Scientist: The target is a YcfA-like protein: MSRLPTLSGRELVSILQRLGYAVVRQRGSHMRLRHPTDPSRKPTTVPDHRELKPGTLHAILRDAALTVEQLREML

The starting nanobody, numbered sequentially along its chain, is: DVQLQESGGGLVQAGGSLRLSCAASGSGVKIYIMGWWRQAPGKEREFVARIWGGSDTYLADSVKGRFTISIDSAENTLALQMNRLKPEDTAVYYCFAVSRPLYWGQGTQVTVSS

Folding the sequences together gives this model.
Amino acid sequence: MSRLPTLSGRELVSILQRLGYAVVRQRGSHMRLRHPTDPSRKPTTVPDHRELKPGTLHAILRDAALTVEQLREML
Amino acid sequence: DVQLQESGGGLVQAGGSLRLSCAASGSGVKIYIMGWWRQAPGKEREFVARIWGGSDTYLADSVKGRFTISIDSAENTLALQMNRLKPEDTAVYYCFAVSRPLYWGQGTQVTVSS
Repeated sequence: MSRLPTLSGRELVSILQRLGYAVVRQRGSHMRLRHPTDPSRKPTTVPDHRELKPGTLHAILRDAALTVEQLREML
Repeated sequence: DVQLQESGGGLVQAGGSLRLSCAASGSGVKIYIMGWWRQAPGKEREFVARIWGGSDTYLADSVKGRFTISIDSAENTLALQMNRLKPEDTAVYYCFAVSRPLYWGQGTQVTVSS
């Protein structure tokens, strides 16, 4: 069983928006997100890719203070 | 829908303690995160604390070491234990729940006198 889910950049943005993130700009294939009120959730950049690379996904989860388990709860 | 009901606010002298509670009710909606914001007159809303599940907690720097957040899953009740209160803690405290974007309570006033 895979521990890290496979998802697109836009799917991850949707999950982050449900946590209160806002997309503050997009430059090319990169969407920049910030959380306006929760300081534990750092700014992060999500590539607009059909499938996020595992390293990129882990970095974004770290920025957002999300565990893989928490991400799976929101799928 | 989620309904949030806050209690436990009031007037307390500096150095004192209060315990806020927030009862969550509603049908069929998964709640991921519960927490507290506060707003003093004329100021922007300030994040206080949140908890995911029963153990993943985060507290704002201004309240670390003084406040504790917890949830009683058996009673479905969020609590904020506030110790060593300061006049700067005076605010309306709002319970929130993340399920779809966000749900708010109506707020409970906490006033800390010097």

All structures and outcomes here are computed predictions, untested by experiment.

The first step changes the binder's I to E at position 33 in CDR1 and R to S at position 100 in CDR3. What happens?

Colleague: Predicted affinity rises sharply, and this becomes the working design. I33 only grazes target L19 and R41, whereas E33 forms a salt bridge with R41. S100 hydrogen-bonds to target R18, which R100 hardly reaches. The binder's S99 backbone also bonds to R18 and its R50 rests against R41, though its W52 loses target L19 and its Y58 loses target P39. Charge pairing plausibly helps, but neither substitution is tested alone.

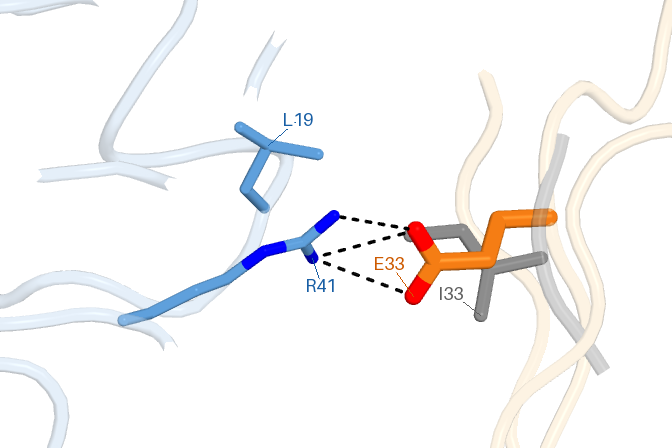
I to E at position 33 beside target L19 and R41, with the old side chain gray, the new one orange and target residues blue. Each close-up shows one of several predicted models, with close polar atoms joined by dashes; the text counts only contacts that most of the models share.

Scientist: What about V to L at position 29, E to A at 33, W to L at 52 and S to R at 100?

Colleague: That ranks far worse, with no reliable binding pose. Alanine cannot pair with target R41. In CDR2, W52 lies against target L66, Q70 and M74 and hydrogen-bonds to E73, while leucine is smaller and lacks that donor. Either loss could matter.

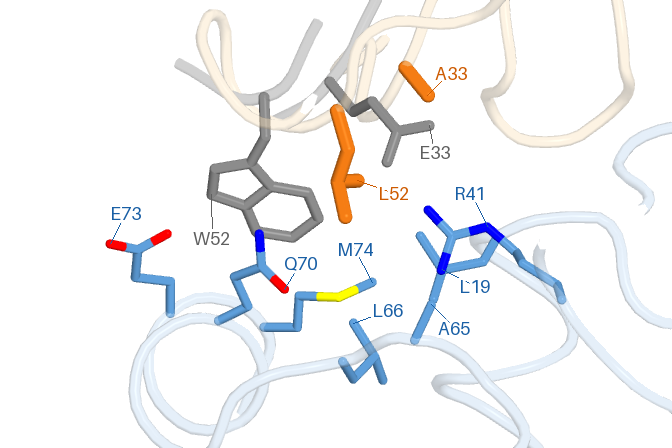
W to L at position 52 and E to A at 33, with target R41, L66, Q70, E73 and M74.

Scientist: And Y to L at position 32, Y to R at 58, V to L at 98 and S to V at 100?

Colleague: These are expected to hurt badly. The binder's placement becomes uncertain, so only the old contacts offer clues: Y32 lies on target E73 and M74, Y58 on target S40 and V98 on target L19, while S100 bonds to target R18. The blame cannot be divided.

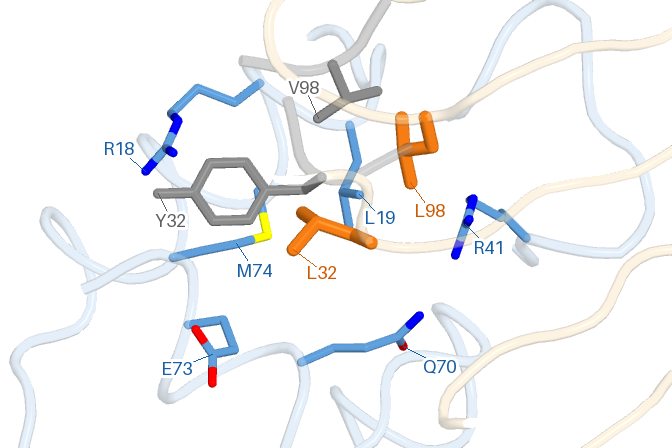
Y to L at position 32 and V to L at 98, with target R18, L19, E73 and M74.

Scientist: Next come Y to E at position 32, W to Q at 52, Y to S at 58 and S to E at 99.

Colleague: Predicted affinity falls steeply, and no dependable pose emerges. The aromatic rings give way to polar side chains, which probably cover target M74 poorly, and E32 may repel target E73.

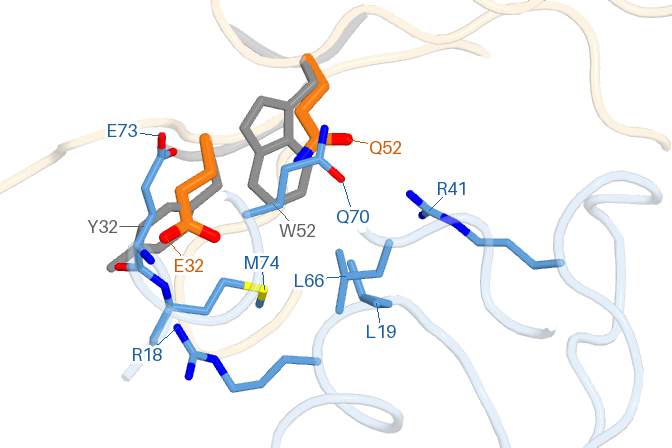
W to Q at position 52 and Y to E at 32, overlaid on the earlier pose near target Q70, E73 and M74.

Scientist: How about Y to K at position 32, E to V at 33, Y to N at 58 and L to Q at 102?

Colleague: The variant is far inferior by the score and cannot be placed with confidence. Binder L102 has little contact to lose, so I suspect the missing ring beside target M74 and the missing acid opposite target R41.

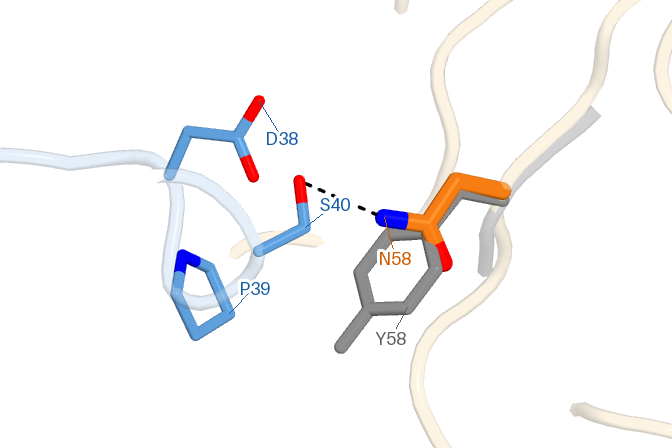
Y to N at position 58, with target D38, P39 and S40.

Scientist: Suppose only CDR2 changes, with W to V at position 52 and Y to H at 58?

Colleague: It ranks far worse, again without a trustworthy pose. Valine is probably too short to span target L66, Q70 and M74 as tryptophan does, although histidine beside target S40 could contribute.

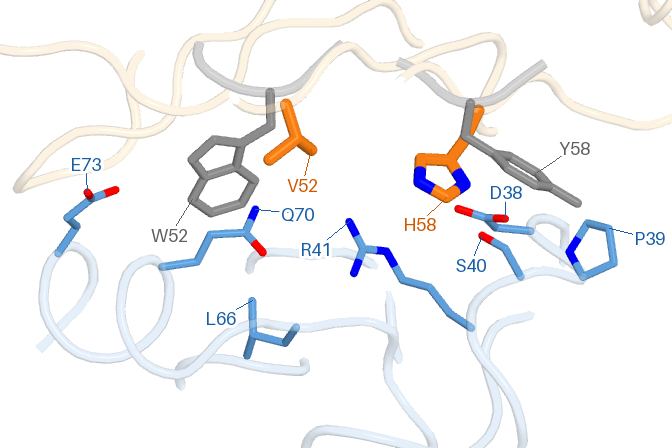
W to V at position 52 and Y to H at 58, with target S40, L66, Q70 and E73.

Scientist: What does Y to R at position 32 do alone?

Colleague: It lowers predicted affinity greatly. Arginine keeps both the contact with target E73 and the hydrogen bond to its backbone, but loses M74. The binder's framework W37 also leaves target T37. A ring against methionine seems more useful here than a positive charge near glutamate.

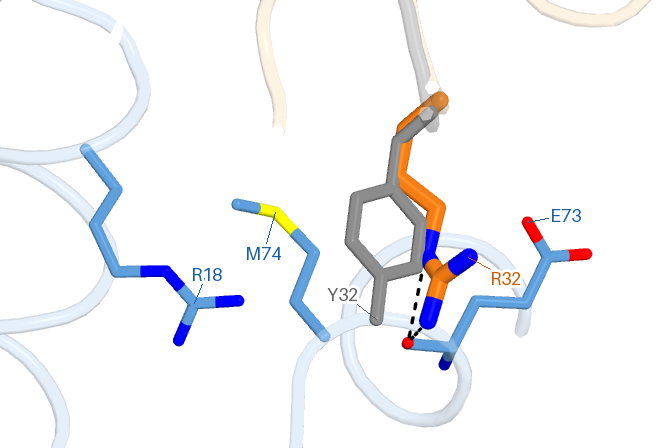
Y to R at position 32, with target R18, E73 and M74.

Scientist: Then Y to F at position 32, D to F at 56, V to T at 98 and S to I at 100?

Colleague: This step ranks far worse. F32 touches target R18 and M74 but has no hydroxyl for the E73 backbone. F56 gives up the hydrogen bond to target Q70, and both position 100 and the S99 backbone lose theirs to target R18. T98 still meets target L19, as W52 now does, while binder F47 loses target T37. Nonpolar contact apparently fails to replace the polar bonds.

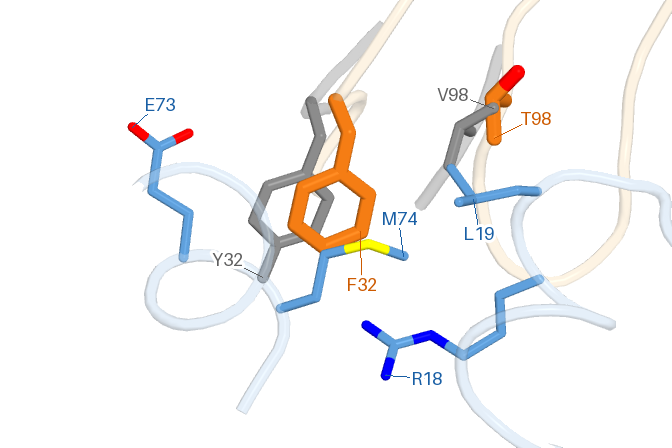
Y to F at position 32 and V to T at 98, with target R18, L19, E73 and M74.

Scientist: And a single substitution in CDR3, S to R at position 99?

Colleague: Predicted affinity drops a long way. The hydrogen bonds to target R18, from this residue's backbone and from neighbouring S100, both disappear. A bulky, positive side chain may unsettle the loop beside that arginine.

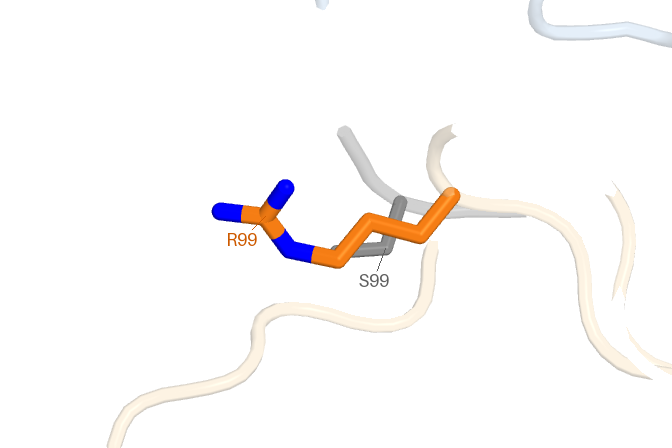
S to R at position 99, with no target residue close enough to draw.

Scientist: What follows from R to K at position 50, Y to L at 58, S to I at 99 and S to F at 100?

Colleague: A large fall in predicted affinity, and no convincing pose. R50 in CDR2 forms a salt bridge with target D38, hydrogen-bonds to S40 and rests on R41. Lysine keeps the charge but lacks the flat, branched tip that may allow all this. The CDR3 substitutions could also disrupt the bonds to target R18.

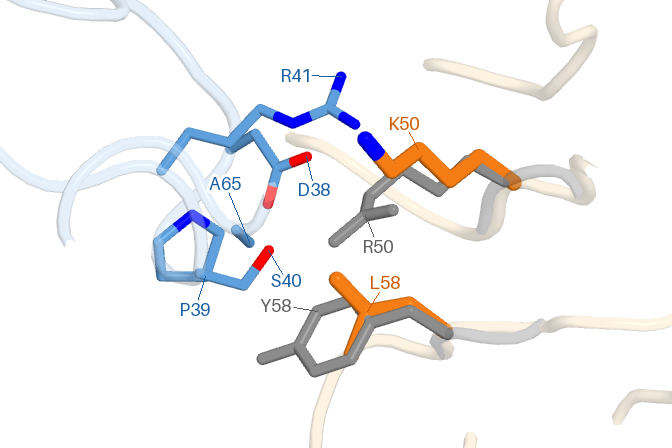
R to K at position 50 and Y to L at 58, overlaid on the earlier pose near target D38, S40 and R41.

Scientist: Take R to K at position 50 with D to N at 56, Y to R at 58 and L to R at 102.

Colleague: By the score it is much inferior, and its pose is unresolved. Besides altering the partners of target D38 and Q70, it adds positive charge facing a surface bearing R18 and R41, which may be unfavorable.

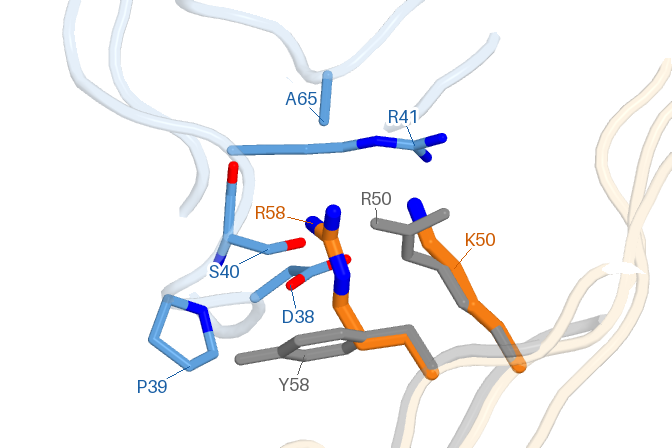
R to K at position 50 and Y to R at 58, overlaid on the earlier pose near target D38, S40 and R41.

Scientist: What about Y to R at position 58 by itself?

Colleague: It ranks better and joins the working design. Arginine lies against target S40 just as tyrosine does, so the contacts don't explain the gain, though attraction to nearby target D38 is conceivable. Its presence in earlier losing combinations shows how a group can hide a useful substitution.

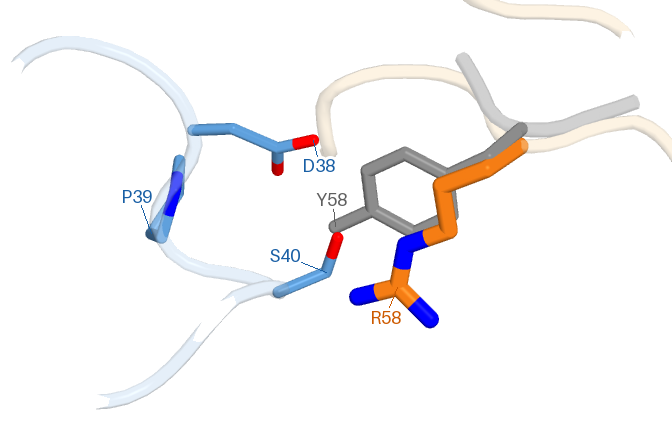
Y to R at position 58, with target D38, P39 and S40.

Scientist: Now E to Q at position 33, R to Y at 58, P to R at 101 and L to E at 102?

Colleague: Together they are expected to hurt. The salt bridge to target R41 becomes a hydrogen bond, S100 loses its bond to target R18, and residues 101 and 102 only brush the target. Binder Y32 gains a bond to the target's E73 backbone and W52 reaches target L19, but losing the charge pair and undoing the previous step may outweigh that.

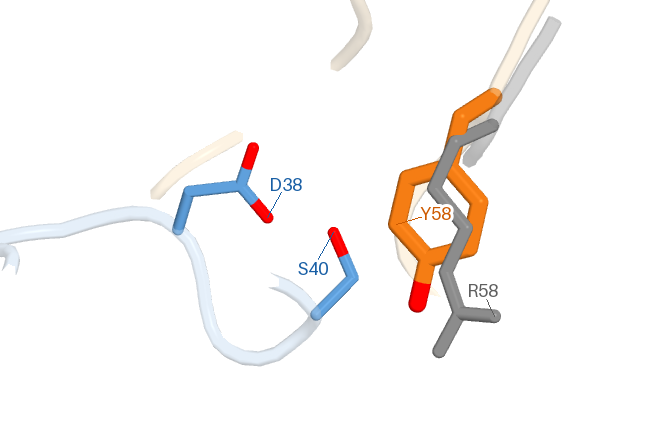
R to Y at position 58, with target D38 and S40.

Scientist: How do Y to W at position 32 and D to P at 56 fare?

Colleague: They rank worse. W32 keeps the contacts with target E73 and M74, but proline cannot hydrogen-bond to target Q70 as aspartate does. That is the visible loss, though the larger ring may also carry a cost.

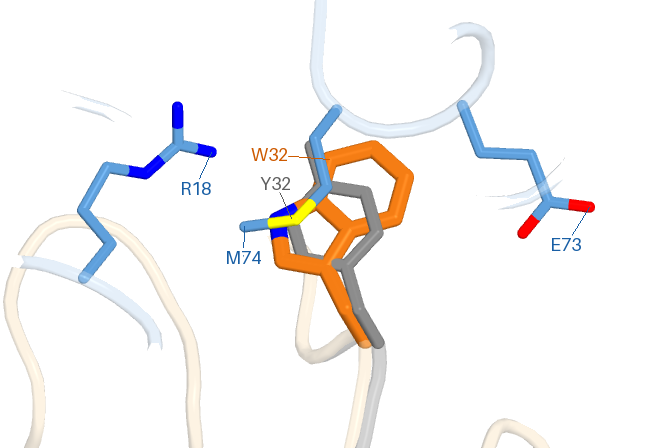
Y to W at position 32, with target R18, E73 and M74.

Scientist: And R to L at position 50, D to Y at 56, V to F at 98 and S to T at 100?

Colleague: Predicted affinity falls heavily, leaving no credible pose. Leucine cannot reproduce arginine's bonds to target D38 and S40, and the new rings might crowd target Q70 and L19.

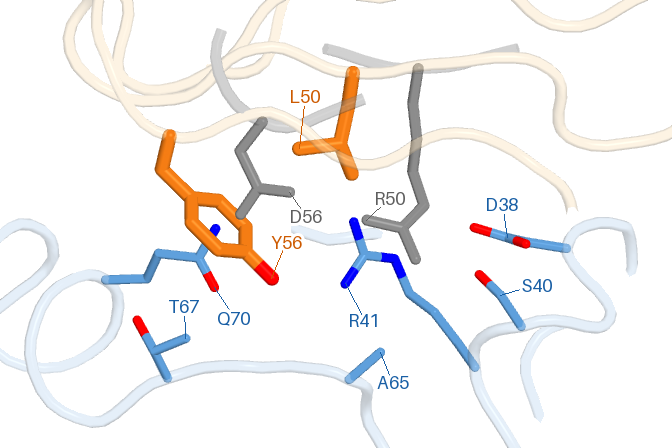
R to L at position 50 and D to Y at 56, with target D38, S40, R41 and Q70.

Scientist: What of W to F at position 52, G to E at 54, S to R at 100 and P to D at 101?

Colleague: This variant is superior by the score and becomes the working design. F52 keeps target Q70 and M74 but loses L66 and the bond to E73. R100 gives up serine's bond to target R18 and, like D101, only skims it, while E54 has no lasting contact. Meanwhile, binder Y32 gains a bond to the target's E73 backbone, and V98 settles against target R18. These mixed changes don't reveal which substitution helps.

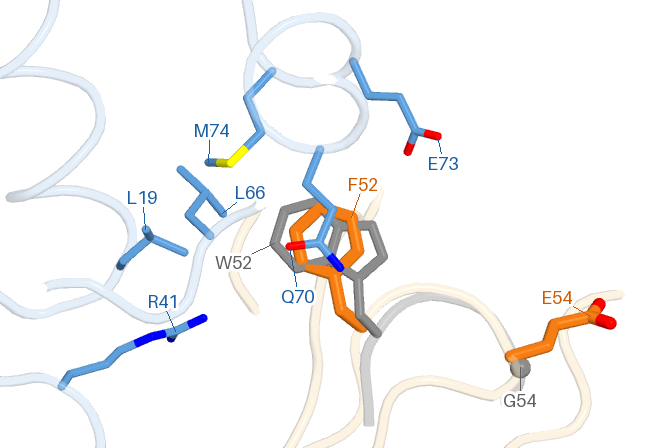
W to F at position 52 and G to E at 54, with target L66, Q70, E73 and M74.

Scientist: And D to E at position 101?

Colleague: Predicted affinity is essentially unchanged, so the working design keeps D101. Both acids only graze target R18, and the extra length adds no firm contact.

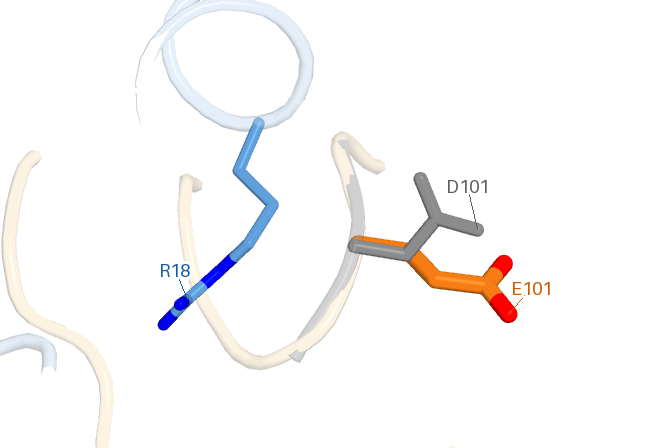
D to E at position 101, with target R18.

Scientist: What about E to W at position 33, F to H at 52, D to T at 56 and S to Q at 99?

Colleague: That ranks far worse, with no reliable placement. It removes the acid facing target R41 and alters the partners of target M74, Q70 and R18, so several causes are possible.

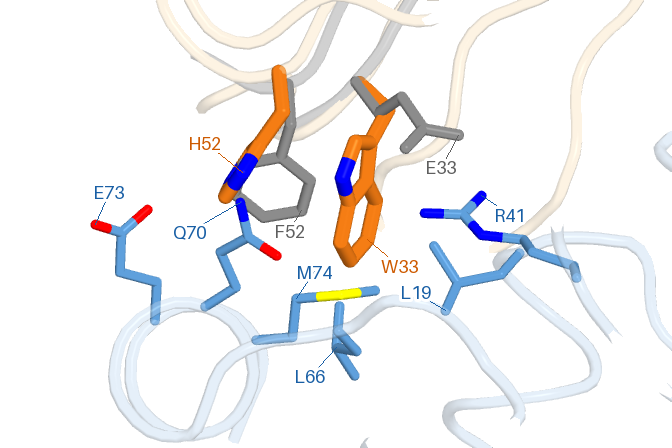
E to W at position 33 and F to H at 52, overlaid on the earlier pose near target R41, Q70 and M74.

Scientist: Which design is best overall?

Colleague: The one carrying E33, F52, E54, R58 and D101, with position 100 back to its original R. It ranks far better than the start, and its interface is confidently predicted: DVQLQESGGGLVQAGGSLRLSCAASGSGVKIYEMGWWRQAPGKEREFVARIFGESDTRLADSVKGRFTISIDSAENTLALQMNRLKPEDTAVYYCFAVSRDLYWGQGTQVTVSS

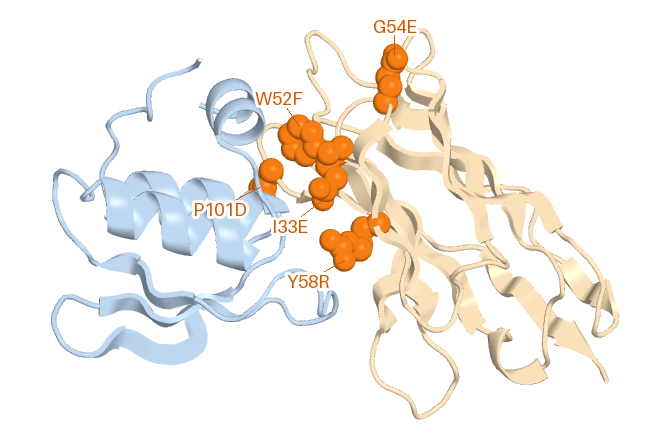
The final complex, with the target pale blue, the binder pale orange and side chains that differ from the start as orange spheres.

Scientist: So what does this target want from a binder?

Colleague: Along the target's loop from T37 to R41, the predictions favor complementary charges: binder E33 for target R41, and binder R50 for target D38 and S40. Arginine outranks tyrosine at binder position 58, and framework F47 covers target T37 to P39.

Against the target's helical Q70, E73 and M74, they favor aromatic rings and hydrogen bonds: Y at binder position 32, F or W at 52, and D at 56. At target R18 and L19, they favor the binder's compact V98 and a small S99 whose backbone bonds to R18.

They argue against arginine at binder position 32 or 99, each costly alone. Less certainly, since those substitutions come in groups, they also disfavor removing the acid at 33, replacing R50 or D56, or putting a smaller aliphatic or polar residue at 52.